# Substitutions in a minibinder against cytochrome C

The target is cytochrome C from Alphaproteobacteria.

Target sequence: MTTYKAIFSGLALLGLAACSDNFESADATNNAAVADGKILYNEHCASCHGEDLKGEPNWRVANEDGTLPAPPQDDSGHTWHHPDTLLFNYTKGGGASIAPEGFKSNMPGFKDTLSDSDIWATLSYIKSRWSIASQARQARMNKTP

Starting binder sequence: MSLRELYRRVEEIRKEVAQIMLEVHVQIGKRKMSKANIRRLGELRMAHYAVDEGLDDIQDIILDLIEEEARR

Here is the predicted structure of the unmutated complex.
């Protein structure tokens, strides 16, 4: 269950000790983010990108209307070639939001469906599916000077 | 030119290539979606991926050098 930011003064540990999670980064080592992200991915992403993150069948071939099928999001795709900020903005705004006029994209924006925290959780899950080498490479990109 | 500036110049090239790829996609999309044009769109995607991989490799080398200098 995804909750909002934890508000602890360090005093109360009683009842349902819900830490409100407000994820603010894509972090494959954050188990809470990865767990929430897996649920969100399966609900919102897997219908196009696949439960196995392998993309649509024959994703290398364009659709008859000139749009592109959903590509893989695991190591076999290109998601790990982009910094976190691009991935976040692309997910929030959708494929057309970063493209020139006239570009048609089947990737919707999720700004009205997923909170920012949900988007970070989803990206944390996707990252957790990458090899350690890919994670390390992408992490260096996020530290761009 | 510094290593950090070289890194930033590779990012500028990446942005230009991405822009070119998207504009070529739009140009193909203005035409009939013949078998040839459908094939071109797929090839364009894969060519863009290959360019990104090459740029990543260049930047990995630059970052390695920056990190070595920071250890001094």
């Amino acid at each position: 269950m995804t909750t909002y930011k934890a508000i602890f003064s360090g005093l109360a540990l009683l009842g349902l000790a819900a830490c409100s999670d407000n994820f603010e980064s894509a972090d494959a080592t954050n188990n809470a983010a990865v767990a929430d992200g897996k649920i969100l991915y399966n609900e919102h992403c897997a219908s196009c990108h696949g439960e196995d993150l392998k993309g649509e069948p024959n994703w290398r071939v364009a659709n008859e209307d000139g749009t592109l099928p959903a590509p893989p999001q695991d190591d076999s795709g290109h998601t790990w070639h982009h910094p976190d900020t691009l991935l976040f903005n692309y997910t929030k705004g959708g494929g057309a939001s970063i493209a020139p006029e006239g570009f048609k994209s089947n990737m919707p924006g999720f700004k009205d469906t997923l909170s920012d925290s949900d988007i970070w959780a989803t990206l944390s899950y996707i990252k957790s599916r990458w090899s350690i080498a890919s994670q390390a490479r992408q992490a260096r990109m996020n530290k761009t000077p | 030119m510094s290593l950090r500036e070289l890194y930033r110049r590779v990012e500028e090239i990446r942005k230009e290539v991405a822009q070119i790829m998207l504009e070529v996609h739009v140009q193909i999309g203005k035409r009939k979606m013949s078998k040839a044009n459908i094939r071109r769109l797929g090839e364009l995607r894969m060519a863009h991926y290959a360019v990104d991989e090459g740029l990543d490799d260049i930047q990995d080398i630059i970052l390695d050098l920056i990190e070595e200098e920071a250890r001094r």

All structures and outcomes described here are computed predictions, and none comes from an experiment.

1. Changing binder His25 to Leu probably leaves the mutant binding less tightly than the parent sequence (the best design so far, here the starting one). In helix 1, His25 hydrogen bonds to the backbone of target Gly66 and rests against target Leu68 and Phe103. Leucine has no polar side-chain atoms and keeps only the Phe103 contact, while binder Leu22 and Glu23 also lose packing. The histidine ring appears to help seat this stretch of helix, and it stays.

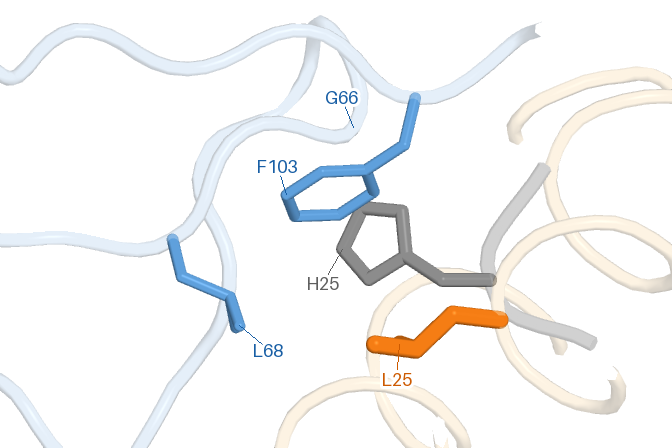
Binder His25 to Leu, with the old side chain in gray, the new one in orange, and target Gly66, Leu68 and Phe103 in blue. Each close-up shows one of several predicted models, with close polar atoms joined by dashes; only those that persist from model to model count as bonds in the text.

2. Consider Arg45 to Ala with Tyr49 to Ser, both in binder helix 2. Relative to the parent sequence, predicted affinity is greatly lowered. Arg45 hydrogen bonds to the target backbone at Trp59 and Pro69, and Tyr49 lies against target Trp59 and His78. With both shortened, the binder cannot be placed reliably on the target. The pair likely forms an anchor, though this mutant cannot separate their roles.

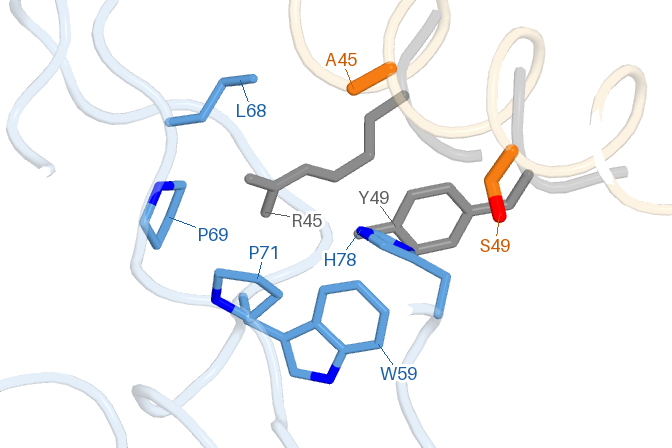
Binder Arg45 to Ala and Tyr49 to Ser, with target Trp59, Leu68, Pro69, Pro71 and His78.

3. Following the substitution of Arg45 to Val alone, the modelled complex shows severely impaired binding. Valine still touches target Leu68, but loses the backbone hydrogen bonds and the packing against target Trp59 and Pro71. This target loop seems to need arginine's long reach and hydrogen-bond donors, which a short, branched side chain lacks.

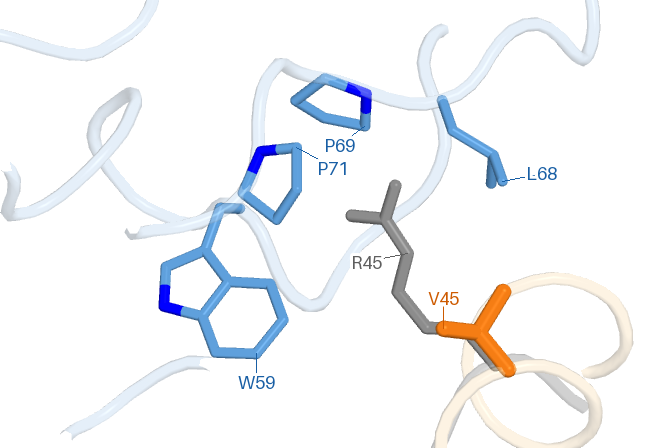
Binder Arg45 to Val, with target Trp59, Leu68, Pro69 and Pro71.

4. Met33 to Lys, in the loop between the binder's helices, probably leaves binding about as tight as before. Methionine lies along target Glu64, Asp65 and Gly66, whereas lysine touches only Asp65. The new positive charge forms no salt bridge with these acidic neighbors, and the lost packing seems to matter little. The parent sequence is kept.

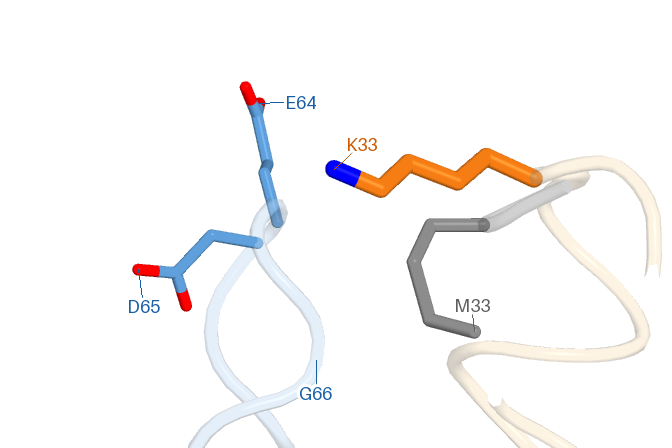
Binder Met33 to Lys, with target Glu64, Asp65 and Gly66.

5. Consider Tyr49 to Ala with Leu63 to Met, both in helix 2. Computed affinity is lower than that of the parent sequence. Ala49 still meets target His78 but no longer reaches Trp59, and binder Arg45 loses touch with target Pro71. Met63 sits against target Arg140 as leucine does. The missing aromatic ring is therefore the likelier cause, although neither substitution is tested alone.

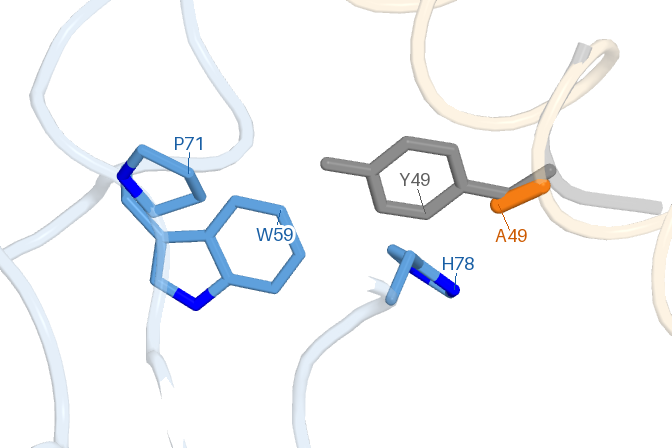
Binder Tyr49 to Ala, with target Trp59, Pro71 and His78.

6. Following Met33 to Ile and Glu67 to Met, the complex shows essentially unchanged predicted binding. Ile33 touches only target Asp65, and Met67, near the end of helix 2, gives up a salt bridge to target Arg140. Elsewhere, binder Tyr7 gains a hydrogen bond to that arginine, while binder His25 loses its bond to target Gly66. Either gains offset losses or these contacts contribute little. Neither substitution is carried forward.

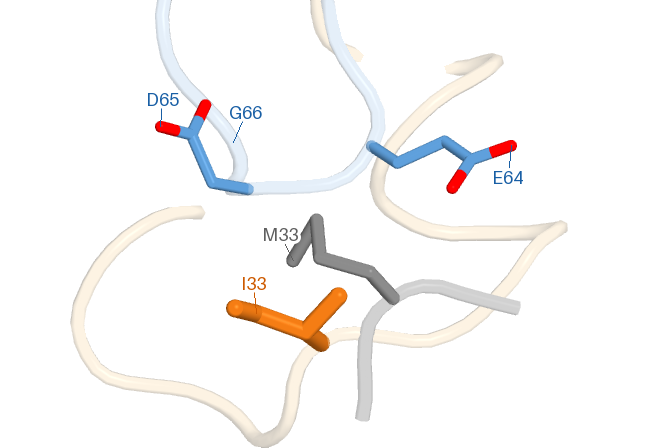
Binder Met33 to Ile, with target Glu64, Asp65 and Gly66.

7. Together, Tyr49 to Asp and Glu67 to Asp are predicted to leave the binder holding the target less tightly. Asp67 preserves the salt bridge to target Arg140. Asp49 gains a salt bridge to target Arg60 and a hydrogen bond to target His78, but both it and binder Met46 lose contact with target Trp59. New polar contacts apparently cannot make up for leaving that tryptophan less covered.

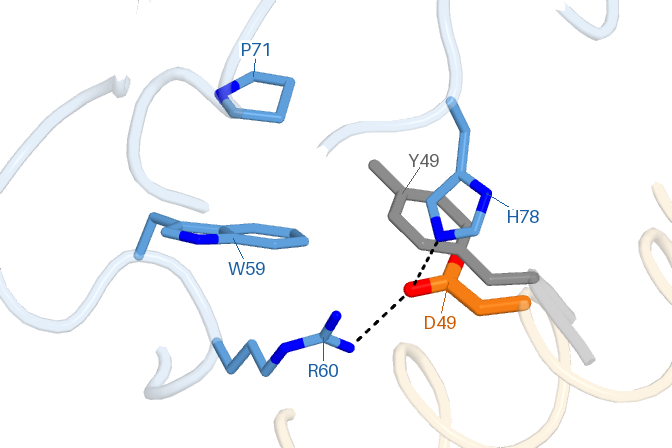
Binder Tyr49 to Asp, with target Trp59, Arg60, Pro71 and His78.

8. Consider Leu22 to Phe, in helix 1. Relative to the parent sequence, predicted affinity is raised. Leucine contacts target Ala99, Pro100 and Phe103, and phenylalanine keeps these while extending to Ile98. The larger, flat ring plausibly covers this nonpolar loop more fully. This mutant becomes the parent sequence.

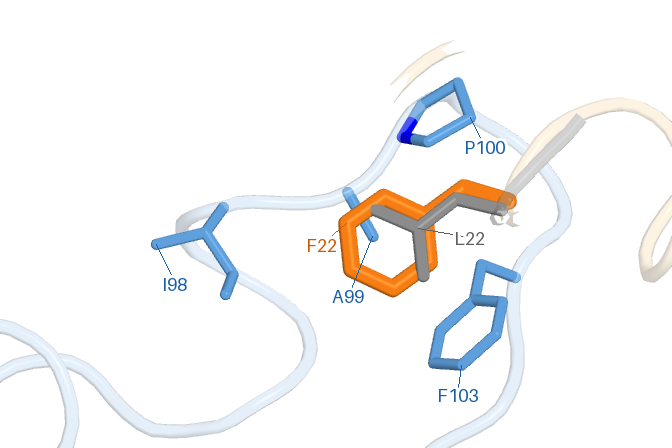
Binder Leu22 to Phe, with target Ile98, Ala99, Pro100 and Phe103.

9. Following Glu11 to Lys and Val26 to Ala, both in helix 1, the modelled complex shows improved binding. Glu11 has no lasting partner, whereas Lys11 hydrogen bonds to the backbone of target Pro145. Ala26 adds target Pro100 to valine's contacts with Gly102 and Phe103, perhaps because a smaller side chain lets the loop approach. Binder Arg14 also gains a hydrogen bond to the backbone of target His81. Neither substitution can be credited alone, and both enter the parent sequence.

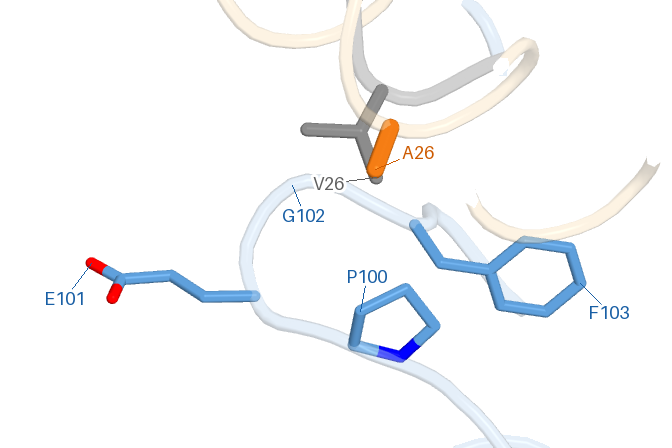
Binder Val26 to Ala, with target Pro100, Glu101, Gly102 and Phe103.

10. Reverting Ala26 to Val while changing Asp56 to Ser probably leaves binding about as tight. Valine loses the contact with target Pro100. In helix 2, Ser56 trades aspartate's hydrogen bond to target His81 and salt bridge to target Arg137 for a hydrogen bond to Arg137. Unless the effects cancel, both positions seem tolerant of these changes. The parent sequence keeps Ala26 and Asp56.

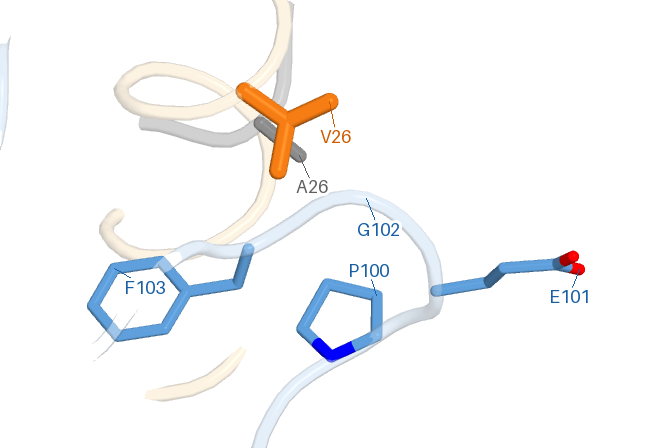
Binder Ala26 to Val, with target Pro100, Glu101, Gly102 and Phe103.

11. Consider Lys11 to Trp with Arg14 to Thr. Predicted affinity falls far below that of the parent sequence. The hydrogen bonds to the target backbone at Pro145 and His81 disappear: Trp11 leans on target Pro83 instead, and Thr14 finds no stable partner. Binder Tyr7 and Asp60 lose contacts too. Long, flexible donors seem to suit this part of helix 1 better than the bulky ring and short side chain that replace them.

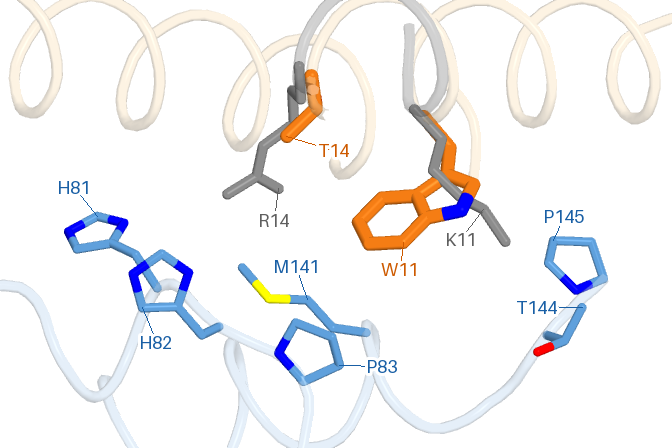
Binder Lys11 to Trp and Arg14 to Thr, with target residues including His81, Pro83, Thr144 and Pro145.

12. Following Tyr7 to Asn in helix 1 and Leu41 to Val in helix 2, computed binding is strongly impaired. Tyrosine rests against target Thr144, which asparagine only grazes. Val41 keeps target Ala62 but exchanges Gly66 for Leu68. Binder Arg14 also loses its bond to target His81, and binder Asp56 its salt bridge to target Arg137. Shrinking side chains at opposite ends of the interface may shift the whole binder, but each substitution's share is unknown.

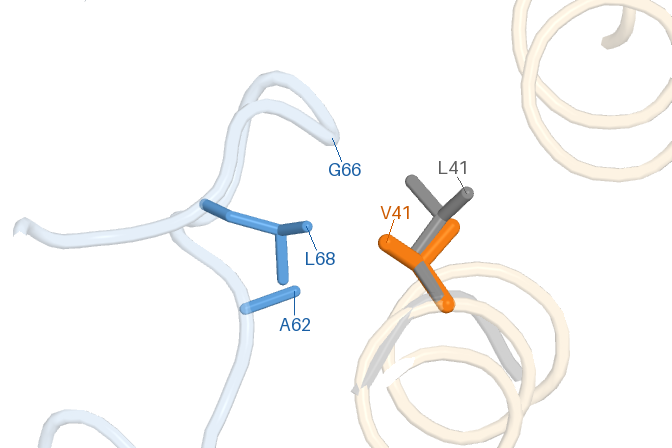
Binder Leu41 to Val, with target Ala62, Gly66 and Leu68.

13. Asp56 to Glu is expected to leave the binder holding the target about as tightly. Glutamate preserves the hydrogen bond to target His81 and the salt bridge to target Arg137, and its longer chain adds packing against both and against target Met141. These extra contacts bring no evident benefit, so Asp56 stays.

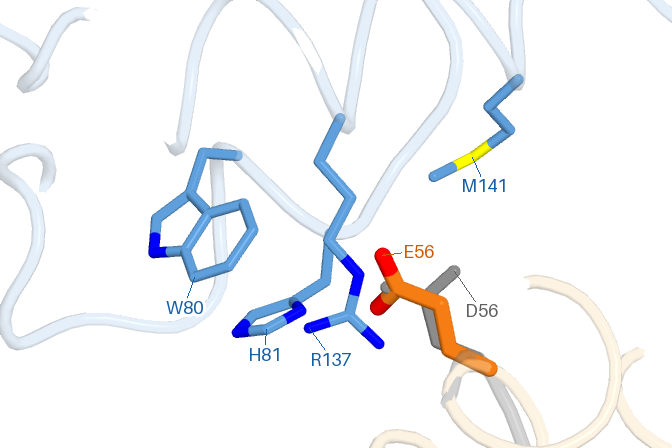
Binder Asp56 to Glu, with target Trp80, His81, Arg137 and Met141.

14. Consider Ala18 to Met with Gly29 to Gln, both in helix 1. Modelled affinity rises above that of the parent sequence. Ala18 makes no persistent contact, and Gly29 only brushes target Gly102 and Lys104. Met18 now reaches the nonpolar target Leu86, while Gln29 lies against target Phe103 and hydrogen bonds to the target backbone at Gly66 and Lys104, bridging two loops. Both appear to fill unused space, and either may account for the gain. Both join the parent sequence.

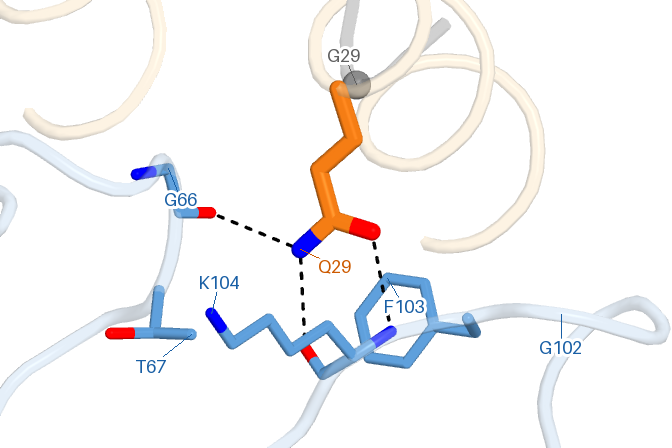
Binder Gly29 to Gln, with target Gly66, Thr67, Gly102, Phe103 and Lys104.

15. Following Asp52 to Ser and Asp60 to Trp, both in helix 2, the complex shows much weaker predicted binding. Ser52 loses aspartate's hydrogen bond to target His78. Trp60 lies against target Arg137 and Arg140 but cannot replace the salt bridges to them, and binder Lys11 and Arg14 lose their bonds to the target backbone. This histidine- and arginine-rich surface seems to favor carboxylates, though tryptophan's bulk may also disturb the fit.

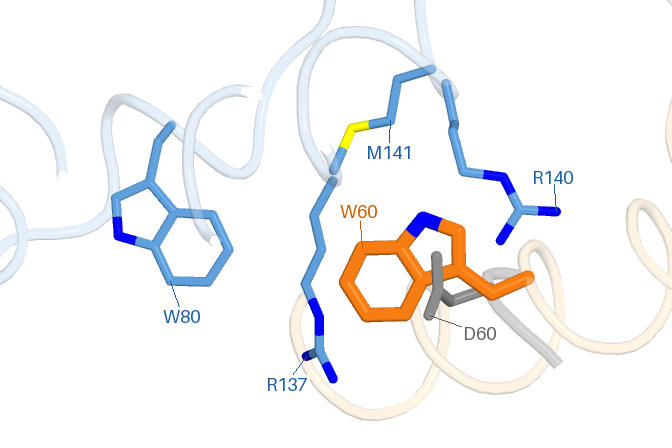
Binder Asp60 to Trp, with target Trp80, Arg137, Arg140 and Met141.

16. Gln29 to Tyr with Arg45 to Lys probably leaves the mutant binding far less tightly. Tyr29 hydrogen bonds to the target backbone at Asp65 in place of Gly66 and Lys104. Lys45 touches only target Leu68, as valine does in mutant 3, and binder His25, Ala26 and Leu41 also lose contacts. The parallel suggests that position 45 needs arginine's guanidinium group and that positive charge is not enough, although Tyr29 may share the blame.

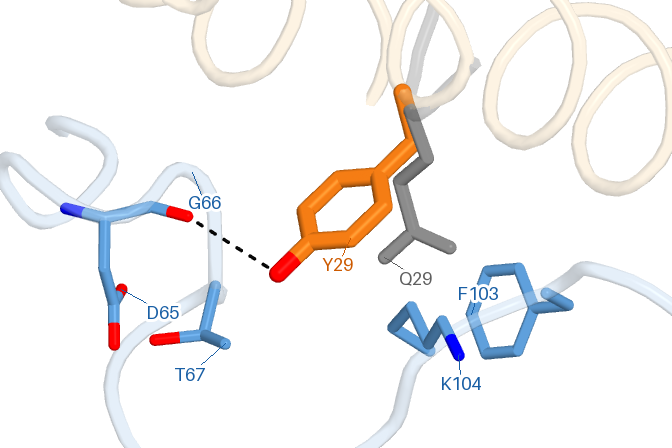
Binder Gln29 to Tyr, with target Asp65, Gly66, Thr67, Phe103 and Lys104.

The best design overall is mutant 14, which carries Glu11 to Lys, Ala18 to Met, Leu22 to Phe, Val26 to Ala and Gly29 to Gln. Its interface is modelled with confidence, and it is predicted to bind far better than the starting design.

Final binder sequence: MSLRELYRRVKEIRKEVMQIMFEVHAQIQKRKMSKANIRRLGELRMAHYAVDEGLDDIQDIILDLIEEEARR

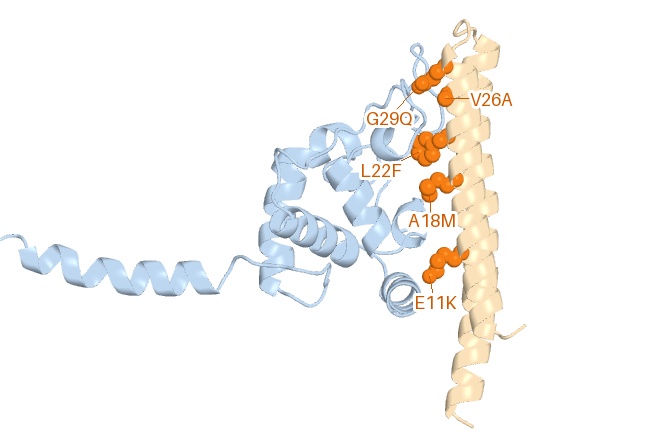
The whole final complex, with the target in pale blue, the binder in pale orange, and side chains that differ from the start as orange spheres.

Against this target, the predictions favor a helix 2 anchored by Arg45, which bonds to the target's loop backbone, and by an aromatic ring at position 49 against target Trp59. Farther along, they favor keeping the acidic pair Asp52 and Asp60 opposite target His78, Arg137 and Arg140. On helix 1, they favor Phe22 against the nonpolar loop around target Pro100, and His25 beside target Gly66. Evidence from paired substitutions also supports long donors at binder positions 11 and 14, methionine at 18, glutamine at 29, and keeping Tyr7 and Leu41.

The changes to avoid are those that replace Arg45, even with lysine, remove the ring at position 49, or strip out the donor pair or the acidic pair. Binder positions 33, 56 and 67 appear more forgiving, as does the choice between alanine and valine at 26.